Target, a DUF6197 family protein from Streptomyces: MTPEEILNSAADIIRRDGWYQGDNDNGDSSRGPVCLMGAIGRACTGNSRASIVDTMGDFEPGWEAAGDAVQRVVATIGTDYVGNWNDRRERTAEDVLLTLKKAAND

Starting binder, a nanobody (VHH): EVKLVESGGGLVQPGGSLRLSCAASGSISVIYLMGWYRQTPGKQRDLVADITDRGRTYYGDSVKGRFTISRDNTKNTVYLQMNSLKPEDTAVYYCYGIFGDFRFYWGQGTQVTVSS

Modelled complex:
């Protein structure tokens, strides 16, 4: 997958499964609500928790695309503290979806 | 760049305990997660445990309930407390981490041997 495809898929996952404020997911790594980083993980492997690590274990090229996708998000929001940005009290699912759309088109 | 250095491996009898440490140094702005893989010669790598920047933990099925991962945010260090060790836990344990550059870093590994 390209970084653009990952970011678009992450947005679709948030629309489908819901948005979560917290680490990766609400406990259901395959179908439950996900944070921004968890959505990228699920887009890559179908699992918001295990995806990054499993990809590194066998498929380095998939890791590069996921890393590039995250760096586009970092550039869009102006901070590499992506988890803290996702968890701010004033944050909404719309903010996250707009961020993913902007990062995907960059 | 980030450098990972493991310590705390060694020889222990079945049922015993060990505590592994992994210290991250270098240009660290954000730690997305840190954790441990292990590898036994001739076998595939096992994900042992990891912990995220916000403190959420994951454990492989074979170690859940026996191993505890923790981290000291002030030292960029993670610990693996290994209790009730079995001969099957014998492996080289590798620290790994994902940091603000979103690259994967490995340590050099530390040997854990569980034998009578």
């Amino acid at each position: 997958m390209t970084p653009e495809e990952i970011l678009n898929s992450a947005a679709d996952i948030i629309r489908r499964d819901g948005w979560y404020q917290g680490d990766n997911d609400n406990g259901d790594s395959s179908r439950g609500p996900v944070c921004l980083m968890g959505a990228i993980g699920r887009a890559c492997t179908g699992n918001s928790r295990a995806s990054i690590v499993d990809t590194m274990g066998d498929f380095e090229p998939g890791w590069e695309a996921a890393g590039d996708a995250v760096q586009r998000v970092v550039a869009t929001i102006g901070t590499d503290y992506v988890g803290n940005w996702n968890d701010r009290r004033e944050r909404t699912a719309e903010d996250v979806l707009l961020t993913l759309k902007k990062a995907a088109n960059d | 760049e980030v450098k990972l250095v493991e310590s705390g491996g060694g020889l222990v009898q079945p049922g015993g305990s060990l505590r592994l440490s992994c210290a991250a140094s270098g240009s660290i702005s954000v730690i997305y997660l840190m954790g441990w893989y292990r590898q036994t010669p001739g076998k595939q790598r096992d994900l042992v445990a990891d912990i995220t920047d916000r403190g959420r933990t994951y454990y492989g099925d074979s170690v859940k309930g026996r191993f505890t991962i923790s981290r000291d945010n002030t030292k960029n260090t993670v610990y693996l407390q290994m209790n009730s060790l079995k001969p099957e836990d014998t492996a080289v344990y590798y620290c790994y981490g994902i940091f603000g550059d979103f690259r994967f870093y490995w340590g050099q590994g530390t040997q854990v041997t569980v034998s009578s």

Residues are numbered sequentially along each chain, not by an antibody scheme, and belong to the binder unless assigned to the target. All structures and outcomes here were computed rather than measured, so real binding may differ.

The site had a charged side and a hydrophobic side. On the first, CDR2 met target D23, D25, R49 and D87, with R54 and R56 forming salt bridges to the acids. On the second, CDR3 laid I98, F102 and F104 against a surface that included target M37, I52, M56, W63 and V70. In CDR1, S29, V30 and Y32 gathered around target D80 and Y81.

## Step 1: Y58F and I98R

Predicted binding strength for the Y58F, I98R variant seemed about level with that of the starting design. In CDR2, F58 rested against target R49 as the tyrosine had, suggesting that the hydroxyl added little. In CDR3, R98 kept the isoleucine's contact with target W63 but lost target I52, and Y96 came away from target V53. Arginine's long hydrocarbon stem may have partly stood in for isoleucine. The starting sequence remained the working design.

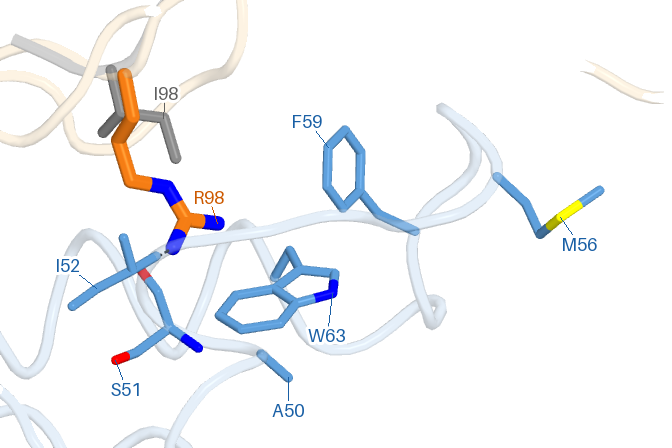
I98R is shown with the old side chain in gray, the new one in orange, and target residues including I52, M56, F59 and W63 in blue. These views use one predicted model apiece and draw its polar contacts as dashes; the text follows the consensus of the predictions, so the two can differ.

## Step 2: G100P and F104P

With G100P and F104P in CDR3, the binder was predicted to bind the target more readily. G100 had made a backbone hydrogen bond to target Q71, whereas P100 only grazed target Q71 and D80. Position 104 traded its contact with target M56 for target V53 and F59.

Proline restricts the backbone, so the pair may have held the loop in a shape that suited the site, though neither substitution was tested alone. Both entered the working design.

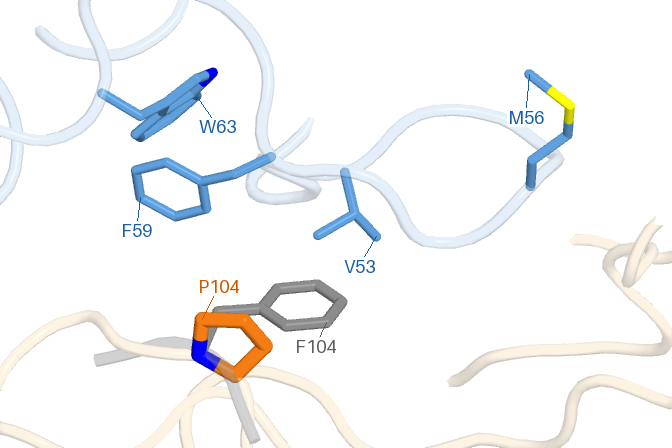
F104P is shown beside target V53, M56, F59 and W63.

## Step 3: Y32Q

The predicted effect of Y32Q on binding was strongly negative. In CDR1, Y32 had leaned on target M37 and hydrogen-bonded to the backbone of target D80. The variant could not be placed reliably on the target, so its contacts were unknown. Glutamine can also donate a hydrogen bond, but it probably lacked the reach and packing surface of the ring. Y32 was kept.

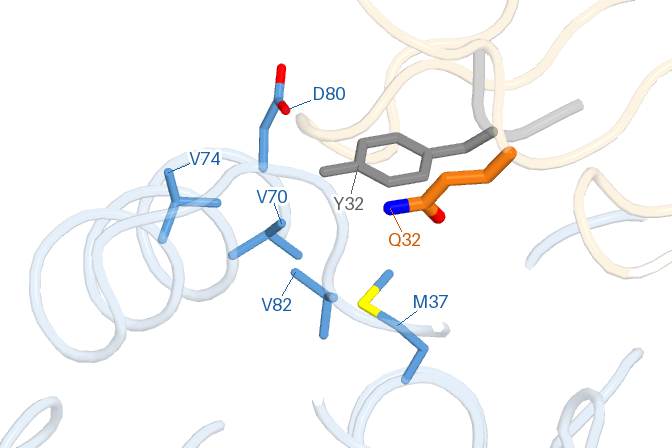
Y32Q is shown with target M37, V70, V74, D80 and V82.

## Step 4: L33V, T52R and Y58Q

For L33V, T52R and Y58Q together, computed binding to the target was higher. Position 33 in CDR1 made no consistent contact before or after. In CDR2, T52 had touched and hydrogen-bonded to target D23, while R52 lay along target R49 and hydrogen-bonded to its backbone. Q58 bonded to that backbone too, replacing the tyrosine's packing.

Nearby, R54 and G55 gained backbone hydrogen bonds to target D23, although I98 lost touch with target I52. The richer CDR2 network plausibly explained the gain, but no single substitution could be credited. All three were carried forward.

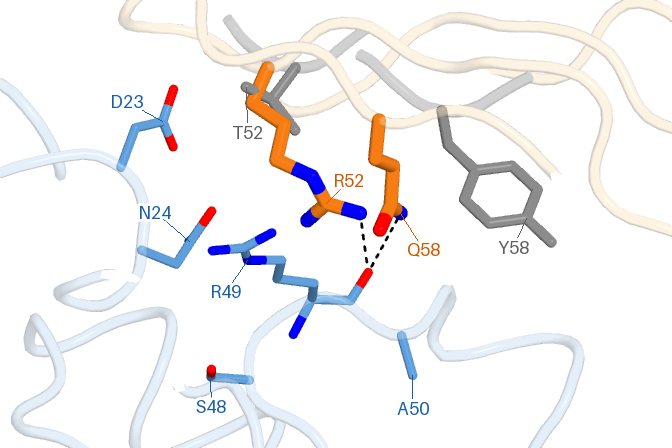
T52R and Y58Q are shown with target D23, N24, S48, R49 and A50.

## Step 5: V30R, P100G and P104F

Taken as a whole, the V30R, P100G, P104F variant was expected to bind far less tightly than the working design. V30 in CDR1 had sat against target D80 and Y81, P100 against target D80, and P104 against target F59 and W63. No trustworthy complex emerged for the variant.

Two of these substitutions undid step 2 and may have loosened CDR3, while the third put a long, charged side chain where a compact one had fitted. Their effects could not be separated, and none was kept.

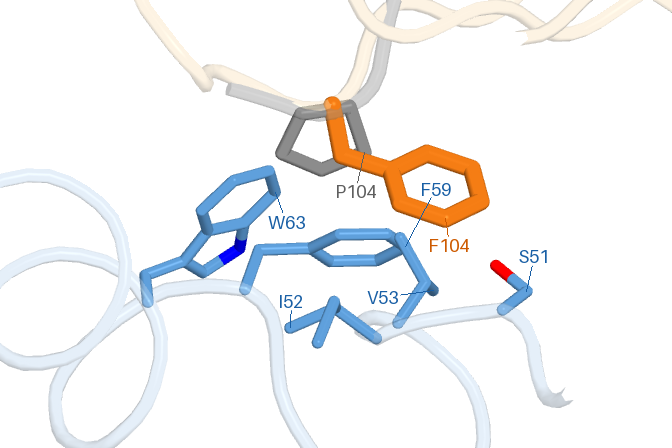
P104F is shown near target S51, I52, V53, F59 and W63, with the variant laid onto the earlier design's pose.

## Step 6: R54K, G55Y and F102Y

Modelled binding strength for the R54K, G55Y, F102Y variant seemed far lower than for the working design. R54 had formed salt bridges with target D23 and D87 and hydrogen bonds to the backbone of target G22 and G83. The G55 backbone had bonded to target D23, and F102 had nestled among target M37, I52, A66, G67 and V70.

The variant's position was too uncertain to read, and each substitution was a possible cause. Lysine keeps the charge but offers fewer hydrogen bonds, tyrosine at 55 adds bulk and limits the backbone, and tyrosine at 102 brings a hydroxyl to a nonpolar patch. The working design was unchanged.

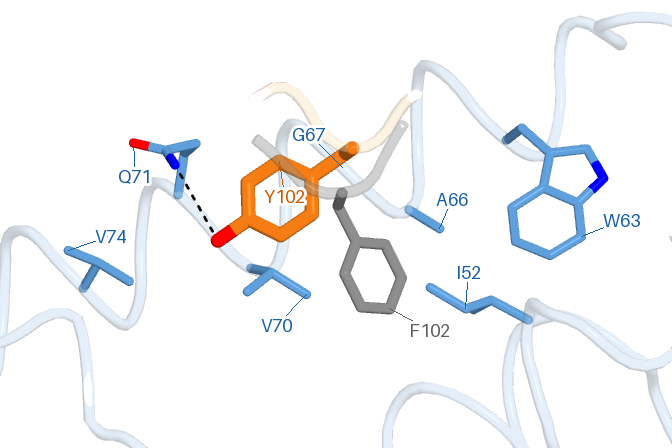
F102Y is shown with target residues including I52, W63, A66, G67 and V70.

## Step 7: R54Y

Carrying R54Y, the binder was predicted to bind much less readily. Y54 still lay against target G22, D23 and D87, but both salt bridges and the arginine's hydrogen bonds were gone. Its neighbours G55 and R56 also lost backbone hydrogen bonds to target D23.

This single substitution suggested that filling the space was not enough. The acidic patch seemed to need arginine's charge and hydrogen-bond donors, which may also have positioned the rest of the loop. R54 stayed.

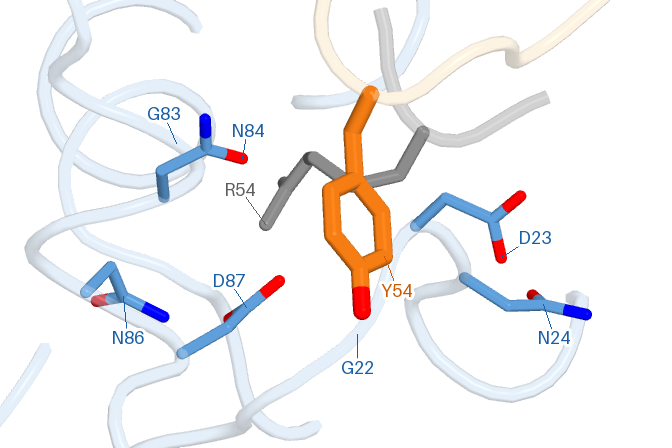
R54Y is shown with target residues including G22, D23, G83 and D87.

## Step 8: Y32I

The computed effect of Y32I on binding was negative. The hydrogen bond from Y32 to the backbone of target D80 disappeared, and I32 found no lasting contact in its place. The setback was smaller than with glutamine, but neither a polar nor a hydrophobic replacement had matched tyrosine, probably because its ring held a donor at the needed distance. Y32 was retained.

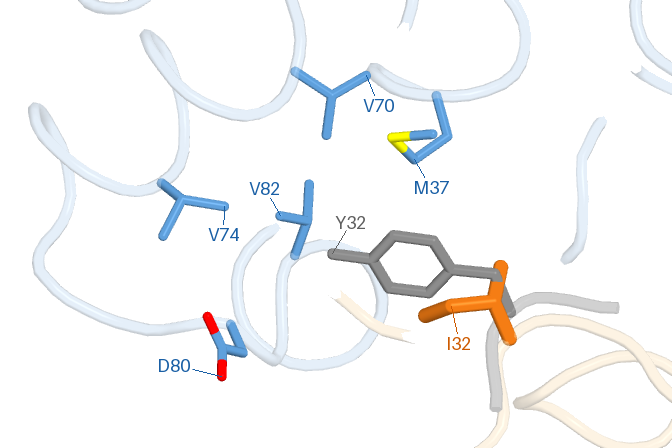
Y32I is shown with target M37, V70, V74, D80 and V82.

## Step 9: R54Y and Y96K

For R54Y combined with Y96K, predicted binding was far lower. The variant had no dependable placement on the target. Y96 in CDR3 had only brushed target S51, whereas R54 had bridged target D23 and D87. Since R54Y alone had been very costly, it could have accounted for this result, and K96 evidently did not rescue it. Neither was adopted.

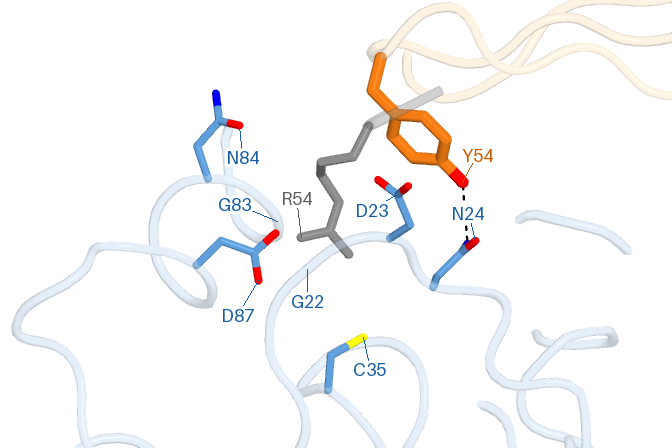
R54Y is shown with target residues including G22, D23, C35, G83 and D87.

## Step 10: D53S, Q58N and F102L

Taken together, D53S, Q58N and F102L were expected to leave the binder holding far less tightly than the working design. S53 removed a negative charge close to target D23, a relief in principle, but made little contact. N58, one carbon shorter than glutamine, lost the hydrogen bond to the backbone of target R49. L102 kept target G67 and V70 and added target Q71, while giving up target M37, I52 and A66. I98 picked up target V53.

The lost hydrogen bond or leucine's branched shape may have mattered, but the contacts did not single out a cause. All three were dropped.

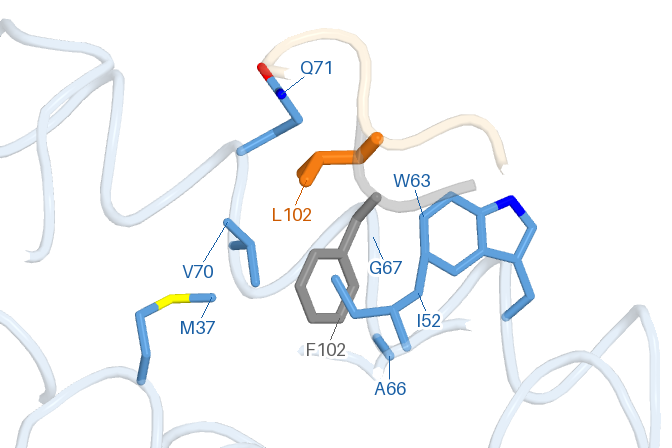
F102L is shown with target residues including M37, I52, G67, V70 and Q71.

## Step 11: R54S

Predicted binding strength for the R54S variant seemed much lower than for the working design. No credible bound arrangement was found. Serine is short and uncharged, so it presumably could not span target D23 and D87 or reach the backbone of target G22 and G83 as arginine had. A small side chain had now fared poorly alongside a large aromatic one, and R54 remained.

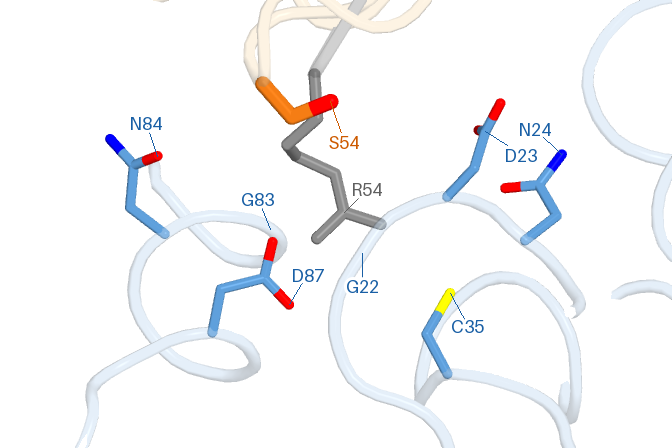
R54S is shown with target residues including G22, D23, G83 and D87.

## Step 12: F102M

With F102M, the binder was predicted to bind the target more readily. M102 kept the contacts with target G67 and V70 but lost those with target M37, I52 and A66. Elsewhere, I98 regained target I52, and D53 gained a backbone hydrogen bond to target D23.

The contacts at 102 did not themselves explain the gain. Flexible, unbranched methionine may have let the neighbouring residues settle better. Leucine had lost the same contacts in step 10, so that loss alone was unlikely to explain the earlier drop. M102 joined the working design.

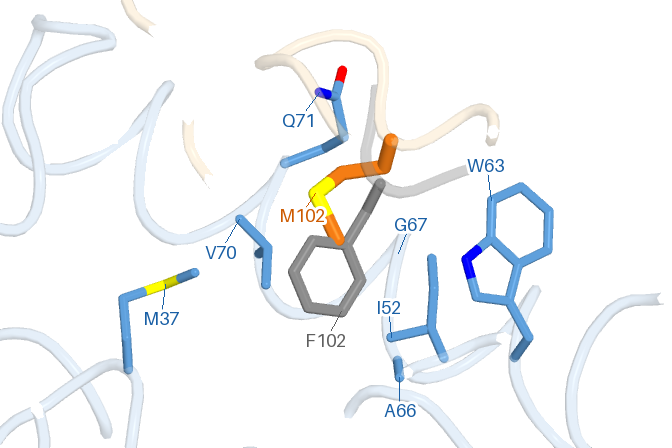
F102M is shown with target residues including M37, I52, A66, G67 and V70.

## Step 13: P104D

The modelled effect of P104D on binding was sharply negative. P104 had rested on target V53 and F59, and the variant could not be positioned with any certainty. A carboxylate is costly to strip of water beside such nonpolar side chains, and removing proline may also have relaxed CDR3. P104 was kept.

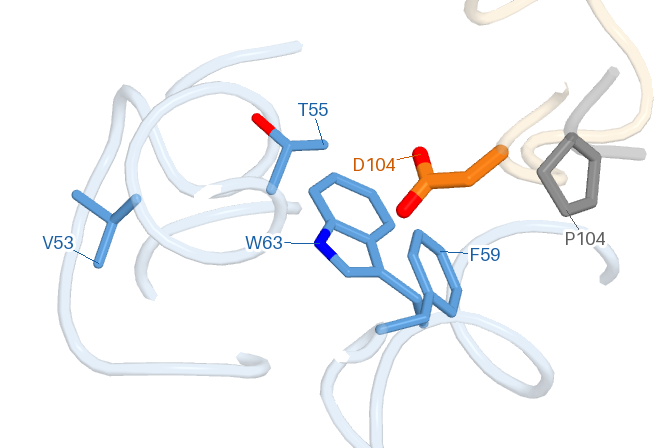
P104D is shown with target V53, T55, F59 and W63.

## Step 14: I98V

For I98V, predicted binding held about steady. Valine, one carbon smaller, still touched target I52, and S29 gained some packing against target Y81. Together with step 1, this suggested that position 98 was fairly tolerant. The working design retained I98.

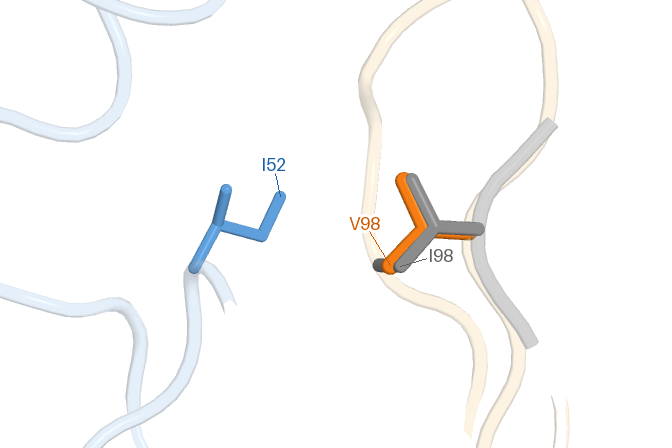
I98V is shown beside target I52.

## Step 15: R54N and Y96H

As a pair, R54N and Y96H were expected to make binding far less tight than in the working design. N54 had no stable contact, leaving none of the arginine's network around target D23 and D87. H96 did more than the tyrosine, touching target V53 and G57 and hydrogen-bonding to the latter's backbone. Y32 also gained packing against target D80, and M102 against target M37, but framework residues Q44 and R45 lost their hold on target T55.

The new contacts apparently could not make up for the losses, of which R54 was probably the greatest. Neither substitution was kept.

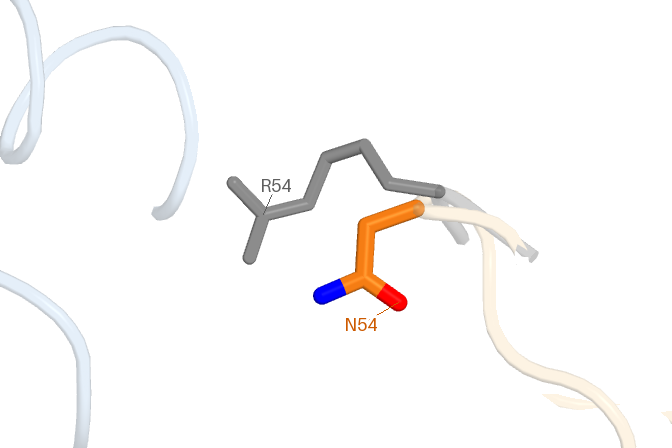
R54N is shown with the old binder laid onto the new pose, where no target residue is close enough to be drawn.

## Step 16: R52D

Computed binding strength for the R52D variant seemed far lower than for the working design. R52 had lain against target D23 and R49 and bonded to the latter's backbone, whereas D52 merely skimmed target N24. D53 and R54 lost their backbone hydrogen bonds to target D23, and Q44 lost its packing against target T55, though M102 gained target Q71.

Aspartate was probably too short to replace arginine's contacts and, unlike the original threonine, brought a repelling charge toward target D23. R52 stayed.

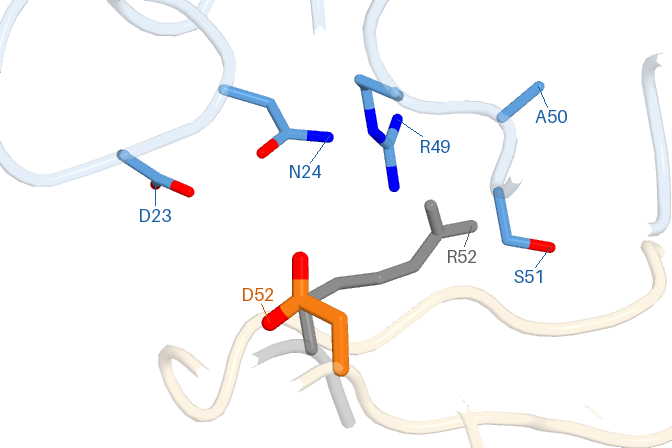
R52D is shown with target D23, N24, R49, A50 and S51.

## The final design

The best design came from step 12 and carried L33V, T52R, Y58Q, G100P, F102M and F104P. It was predicted to bind far better than the start, with moderate confidence in the modelled interface.

Final sequence: EVKLVESGGGLVQPGGSLRLSCAASGSISVIYVMGWYRQTPGKQRDLVADIRDRGRTQYGDSVKGRFTISRDNTKNTVYLQMNSLKPEDTAVYYCYGIFPDMRPYWGQGTQVTVSS

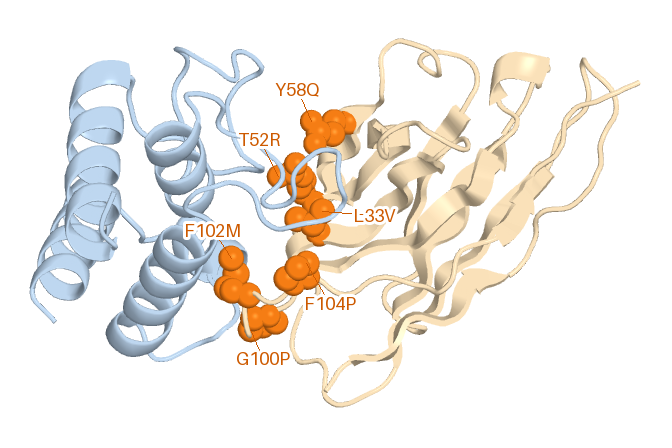
The whole final complex is shown with the target in pale blue, the binder in pale orange, and side chains that differ from the start as orange spheres.

Above all, the predictions favored arginine at 54, bridging target D23 and D87 and bonding to the nearby backbone. Around it they favored long hydrogen-bond donors, with R52 and Q58, which arrived together with V33, reaching the backbone of target R49. In CDR1 they preferred tyrosine at 32 for the backbone of target D80.

On the hydrophobic side, they favored the proline pair at 100 and 104, methionine at 102 against target G67 and V70, and either isoleucine or valine at 98. S29, V30, R56 and framework residues Y37, Q44, R45 and W106 also lined the final interface, but were never tested singly.

The changes to avoid, on these predictions, were replacing R54, shortening Y32, and placing an acid either at 52 near target D23 or at 104 against target V53 and F59.